Student: The target is a phosphoribosyltransferase from the Terrabacteria group.
Target sequence: MDDRMSDKTSLDFTTISQRLKALTLPEVDYVVGIATGGIVPAAMVAHQLDKPLALMRVQHRDEDNTPIYEPPLLSTSPSLPGDALRILLVDDVCVSGGTLQTAKQALGDRHITTLVMKGQGDYVLFPEIAACVNWPWKPPR
Starting binder: NEDEEDFFEILRILLEVLQKRGGAKSASELDEDEKEFLKDIAARVYAAVKKNGFSEEVGELSFEEFFEKMAEKYDDLLEEYRRRR

The predicted pose of the binder on its target:
């Protein structure tokens, strides 16, 4: 490919793992990843914190891949025990916050801390990166 | 179900990603720390998927079968990568 359009930043798991290790995260009972982009980051931080992992899915798009609703819809709920009161909610990229808000509402009365790899959240792993990122868990196209 | 296929695709790539810069390694060439990291990540994802019923395909596998599928995917991708050069 000869076209130099935009530079993407490539990150590897070692860099991401080291950044996660440097964060001072609050005490939590459970890590919840927002599928699909948040699964790997959530599993990485759950490993680092030695905490259990749950998954949820929030849908922005209908079956025709058309954005349809504000707020986005919860399509797969996490399964959490009753004593999972402090949650670390993890996604890969948050631009607008609608996904995180929908996820927080689904988690109810729990204390929710958000962590995103990029964008907006209580904790942002790479706040300095504005460009698109080639995440190591995404297949090359 | 597309969501299940996307989930497996992401897990498949987890194996690619423990490679060190400067070259790809087969699954058998990973060092002990890399193997332990991958196994723990795989175990946490497997447990989450199985508990939630998030993927029927994964739910029917033992962890050993799940992990073997991930290792096969990793080696398949490494072979494809080498062929494209």
């Amino acid at each position: 490919m000869d076209d130099r359009m935009s530079d993407k930043t490539s990150l590897d798991f070692t860099t991401i793992s080291q950044r996660l290790k440097a964060l001072t995260l609050p005490e939590v009972d459970y890590v919840v990843g927002i599928a699909t982009g948040g699964i790997v980051p959530a599993a990485m931080v759950a490993h680092q914190l030695d905490k259990p992992l749950a998954l949820m899915r929030v849908q922005h798009r209908d079956e025709d891949n058309t954005p349809i609703y504000e707020p986005p819809l919860l399509s797969t709920s996490p399964s959490l025990p009753g004593d999972a009161l402090r949650i670390l909610l993890v996604d890969d990229v948050c631009v607008s916050g609608g996904t995180l808000q929908t996820a927080k509402q689904a988690l109810g009365d729990r204390h929710i801390t958000t962590l995103v790899m990029k964008g907006q959240g209580d904790y942002v792993l790479f706040p300095e990166i504005a460009a698109c990122v080639n995440w190591p868990w995404k297949p090359p196209r | 179900n597309e969501d299940e296929e996307d989930f497996f695709e992401i897990l498949r790539i987890l194996l690619e990603v423990l490679q060190k810069r400067g070259g790809a390694k087969s699954a058998s060439e990973l060092d002990e720390d890399e193997k332990e990291f991958l196994k723990d990540i795989a175990a946490r994802v497997y447990a989450a998927v199985k508990k939630n019923g998030f993927s029927e395909e994964v739910g029917e596998l033992s962890f050993e079968e799940f992990f073997e599928k991930m290792a096969e995917k990793y080696d398949d991708l490494l072979e494809e990568y080498r062929r494209r050069r």
Every structure here is computed, and every verdict on binding comes from a predicted rating of the interface, not a measurement.

What do the binder mutations I13H and E16Y do?

Tutor: They come out ahead in the prediction, giving a new template. I13, in the binder's first helix, rests on target W137; histidine instead lies along K138, P139 and P140 and hydrogen-bonds to the K138 backbone. Position 16 has no steady contact either way, so the polar ring at 13 is the likelier contributor.

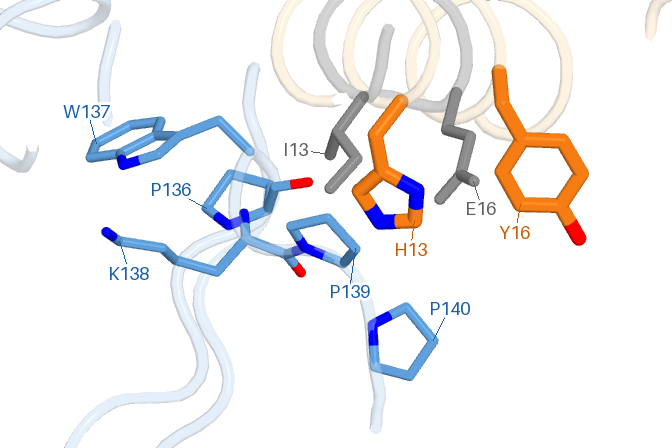
I13H and E16Y near target residues P136 to P140, with old side chains gray, new ones orange and the target blue. Here and below, any dashes link polar atoms that lie close in one sampled model; a bond that most other predictions lack is treated as absent in the text.

Student: What about Q19I, K20S and R44K?

Tutor: This variant outperforms by a wide margin in silico and becomes the template. S20 gains contact with target P136, while I19 makes no steady contact. In the second helix, K44 keeps arginine's contacts with target A46, H47, L53 and the K51 backbone, but drops the salt bridge to D50. Binder Y16 and R84 also reach target P140, and R21 reaches F13. No single mutation can take the credit.

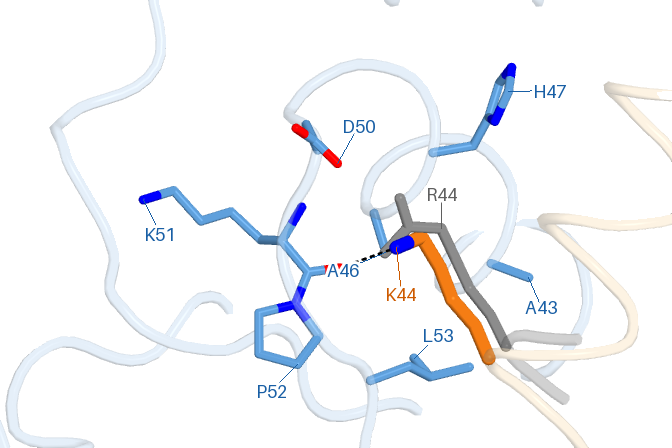
R44K beside target A46, H47, D50, K51 and L53.

Student: And D40H with A48M?

Tutor: The pair is predicted to be very harmful, and the binder docks differently. Position 40 leaves its hydrogen bond with target H47 for T36, while position 48 leaves the target's L53–L55 strand for V40, P136 and W137. Methionine may not fit where alanine sat.

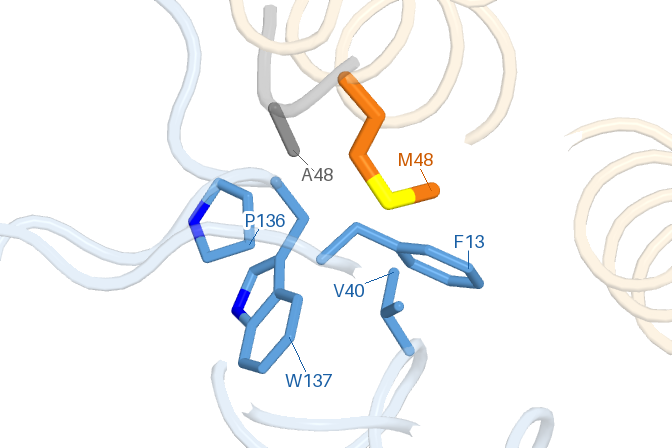
A48M with target F13, V40, P136 and W137, the old binder overlaid on the new pose.

Student: How do D40E, V49I and N52A fare?

Tutor: They fall far behind in the prediction. E40 still hydrogen-bonds to target H47, and I49, like valine, only grazes L55. Alanine cannot make N52's hydrogen bonds to the backbone of target L55 and S77, which may account for part of the loss.

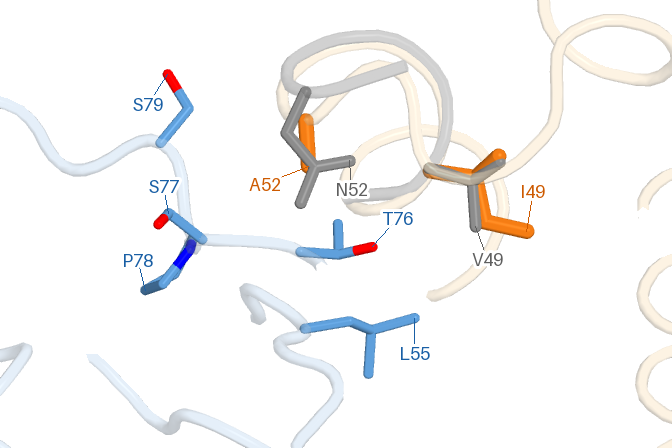
N52A and V49I near target L55, S77, P78 and S79.

Student: What happens with D6L, I41F and F54M?

Tutor: They underperform in silico, so the template stands. Leucine removes D6's salt bridge to target R57, though binder E2 picks one up. F41 shifts from target A43 and H47 to V40, A43 and M44, and binder F37 and D40 lose H47 too. M54, in a binder loop, trades target R57 for M56.

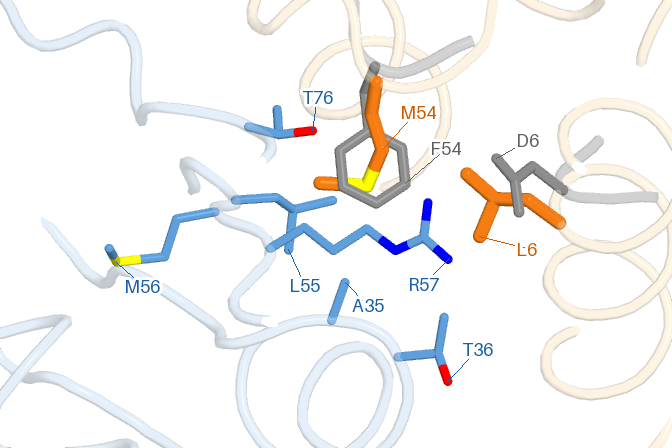
F54M and D6L among target T36, L55, M56, R57 and T76.

Student: Next, Y16L, D40T and Y81I?

Tutor: That set is predicted to be very harmful. Y16 spans target W137, P139 and P140, whereas leucine reaches K138 but misses P140; an aromatic face may suit those prolines better. T40 touches target H47 without aspartate's hydrogen bond, and I81 loses a faint contact with P136.

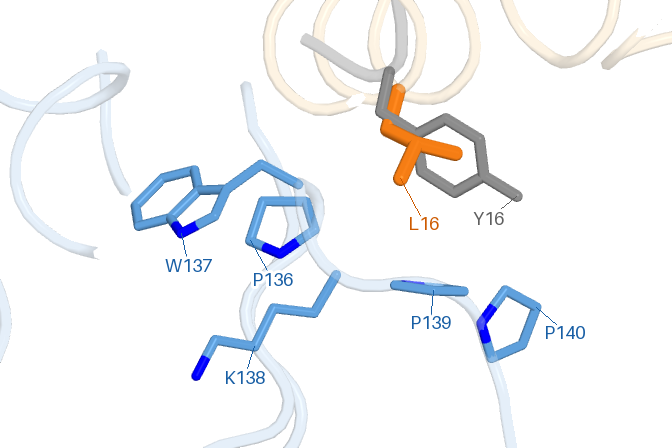
Y16L along target P136 to P140.

Student: What does R21M with A48Q give?

Tutor: It underperforms badly in silico, and no reliable binding mode emerges. In the template, R21 lies against target F13 and A48 against L53, A54 and L55. Crowding at 48 is again plausible, although losing arginine may matter too.

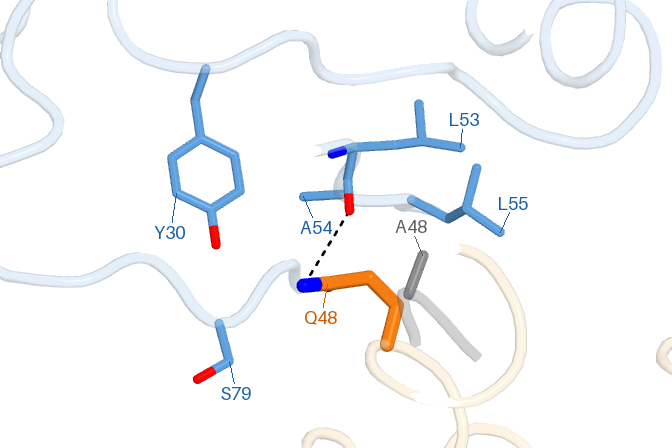
A48Q with target Y30, L53, A54 and L55.

Student: How about F37Q, D40N and Y81R?

Tutor: They come out behind in the prediction. Q37 keeps target F13 but loses H47, and N40 touches H47 without hydrogen-bonding. R81 has no steady partner. Binder I41 also slips off H47, so a looser hold on that histidine may be the cost.

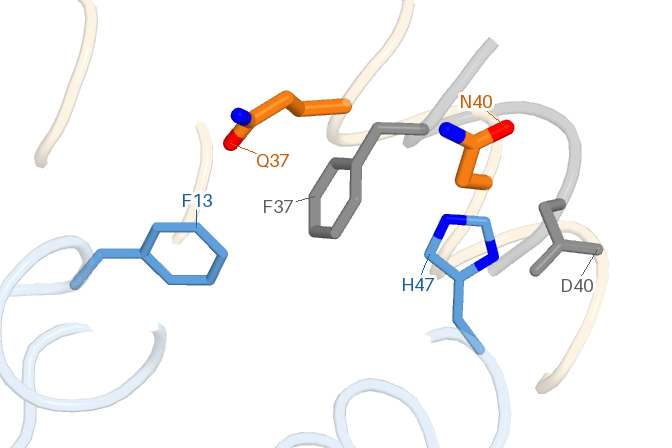
F37Q and D40N beside target F13 and H47.

Student: And V17A, I41F and F54M together?

Tutor: This combination is predicted to be helpful and becomes the template. A17 keeps valine's contacts with target F13, V40 and W137. F41 covers the hydrophobic patch of target F13, V40, A43 and M44, and M54 adds contact with M56 and a backbone hydrogen bond to R57. Binder D40 lets go of H47.

The mutations at 41 and 54 underperform alongside D6L, so context matters. Keeping D6 may help, or a smaller residue 17 may leave room for F41.

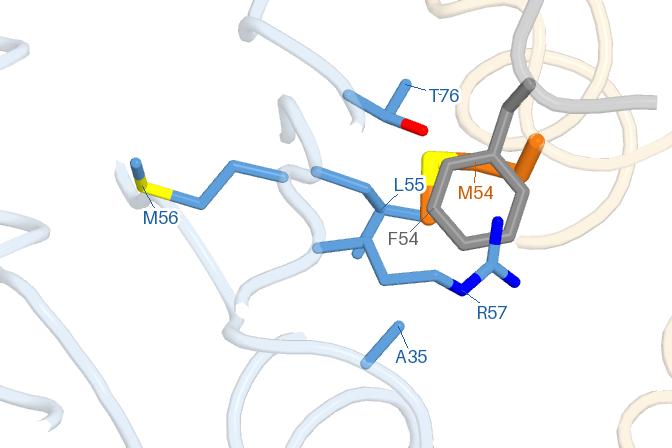
F54M against target A35, L55, M56, R57 and T76.

Student: What follows from A48I, V49I and N52W?

Tutor: The variant lands far behind in the prediction, with no dependable pose. The template's A48, V49 and N52 all face target L55, and N52 hydrogen-bonds to the S79 backbone. Enlarging all three probably overfills that space.

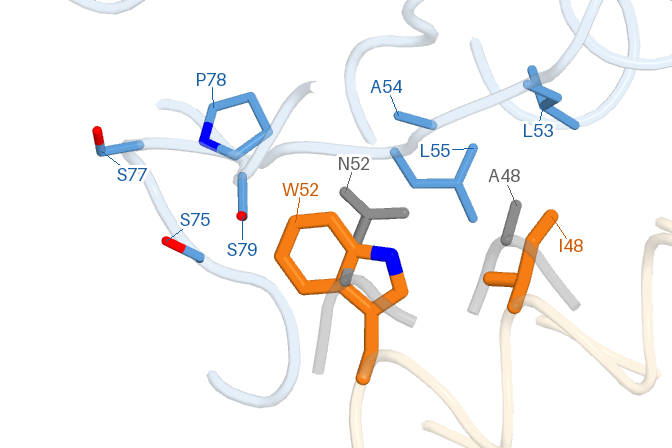
N52W and A48I near target L53, L55, P78 and S79.

Student: What about K44N with A48M?

Tutor: It underperforms severely in silico and cannot be placed with confidence. Asparagine is probably too short to copy K44, which stretches across target A46, H47 and L53 to the K51 backbone. Methionine again adds bulk where A48 meets the strand.

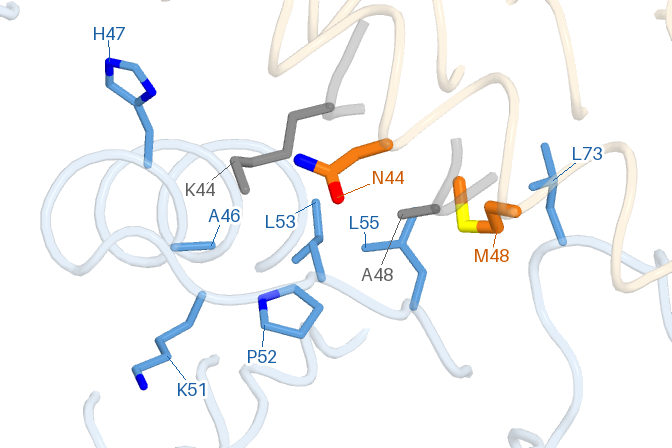
K44N and A48M with target A46, H47, K51, L53 and L55.

Student: And F41W, V45W and N52Y?

Tutor: They are predicted to be very harmful, leaving the docking uncertain. F41 already covers its patch, V45 skims target I39 and A43, and N52 nestles between L55 and P78. Bigger rings may not fit, but the blame cannot be divided.

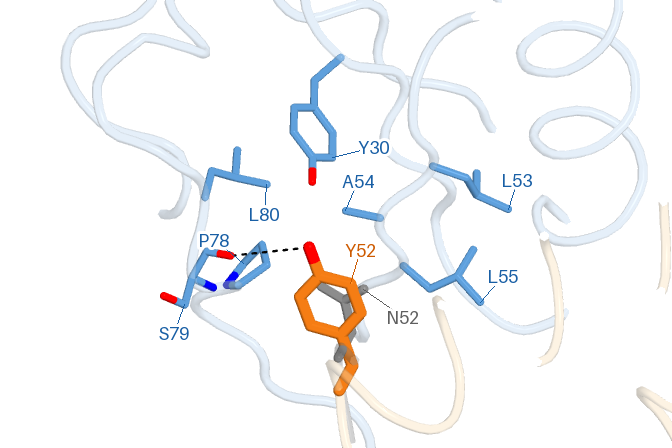
N52Y near target L53, L55, P78 and S79.

Student: How does A17G with V49I turn out?

Tutor: It comes out far behind in the prediction. Without alanine's methyl group, G17 only brushes target F13, V40 and W137, and glycine may also destabilize the helix. I49 still just grazes target L55, yet every variant carrying it does poorly, so it remains suspect.

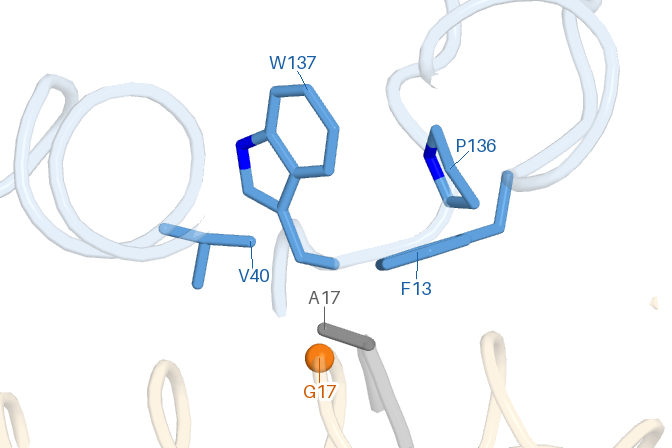
A17G facing target F13, V40, P136 and W137.

Student: What do E9V, S20G and R84Q do?

Tutor: They underperform heavily in silico. Valine loses E9's hydrogen bond to target T36, glycine loses the one S20 now makes to the F13 backbone, and Q84, in the fourth helix, loses arginine's contact with P140. These small losses may add up.

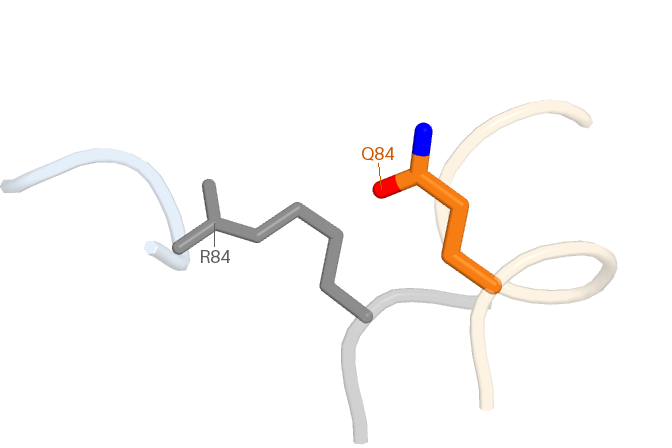
R84Q, with the old binder overlaid on the new pose and no target residue near enough to draw.

Student: How about E2Q, F37Q and N52S?

Tutor: Together they are predicted to be harmless, but no better, so the template stays. Q2 newly grazes target E63, Q37 gives up F13 and H47, and S52 trades asparagine's hydrogen bond and close fit for light contact with L55 and T76. The contacts do not explain why this costs so little.

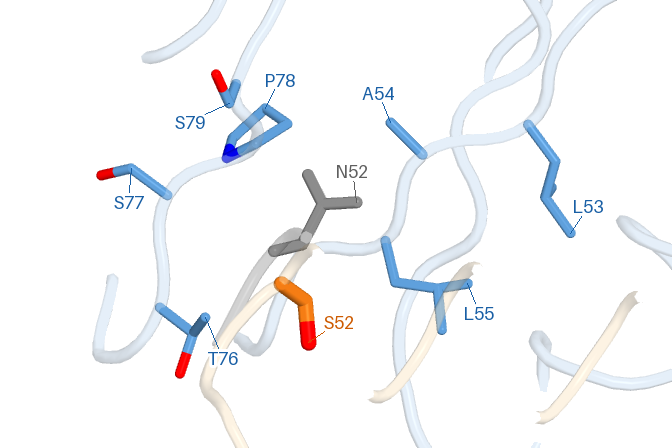
N52S beside target L55, T76, P78 and S79.

Student: And Y16V, F37S and V49Y?

Tutor: That variant trails far behind in the prediction, without a trustworthy pose. It removes the rings covering target W137 to P140 and bridging F13 and H47, and adds bulk beside L55. Since F37Q can be tolerated, I suspect 16 or 49 more.

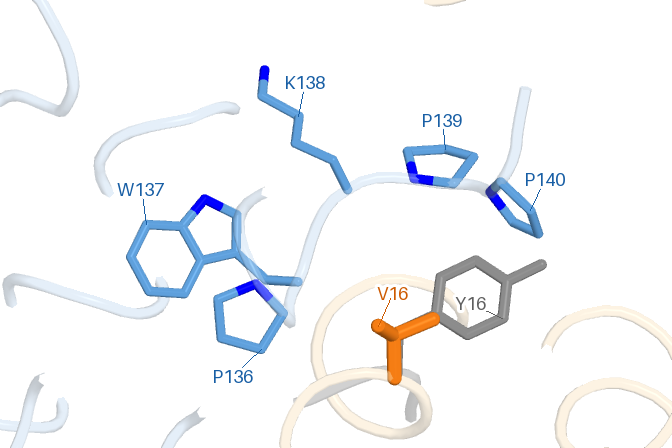
Y16V near target P136 to P140, the variant overlaid on the template's pose.

Student: What comes of H13Q, N52S and M54I?

Tutor: They draw about level in silico and are not kept. Q13 holds target T36 and W137 but loses K138. Against the target's strands, S52 retains only L55, and I54 keeps L55 and T76. These positions seem to allow some variety.

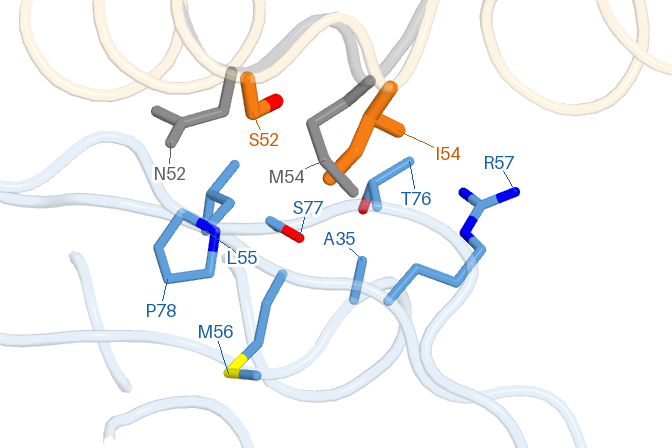
M54I and N52S near target L55, M56, R57, T76 and P78.

Student: Which design is best overall, and what does this target want?

Tutor: The template carrying I13H, E16Y, V17A, Q19I, K20S, I41F, R44K and F54M, which far outperforms the start in silico and has a confidently predicted interface.
Final binder: NEDEEDFFEILRHLLYALISRGGAKSASELDEDEKEFLKDFAAKVYAAVKKNGMSEEVGELSFEEFFEKMAEKYDDLLEEYRRRR

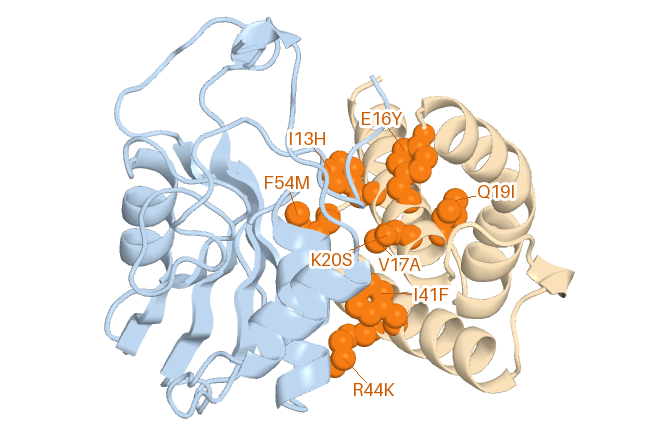
The final complex, with the target pale blue, the binder pale orange and the mutated side chains as orange spheres.

Tutor: Mutations always come in groups here, so each position's role is an inference. In the binder's first helix, the predictions favor tyrosine at 16 along target W137 to P140, histidine or glutamine at 13, and alanine at 17 against target F13, V40 and W137. They also favor polar partners: D6 for target R57, E9 for T36 and S20 for the F13 backbone.

From the second helix onward, they favor phenylalanine at 41, paired with A17, on the target's hydrophobic patch, and a long lysine at 44. Facing the target's L53–R57 strand, they favor alanine at 48, valine at 49, asparagine or serine at 52, and methionine or isoleucine at 54. They argue against glycine at 17 or 20, a smaller residue at 16, large rings at 52 and, most consistently, extra bulk at 48 or 49.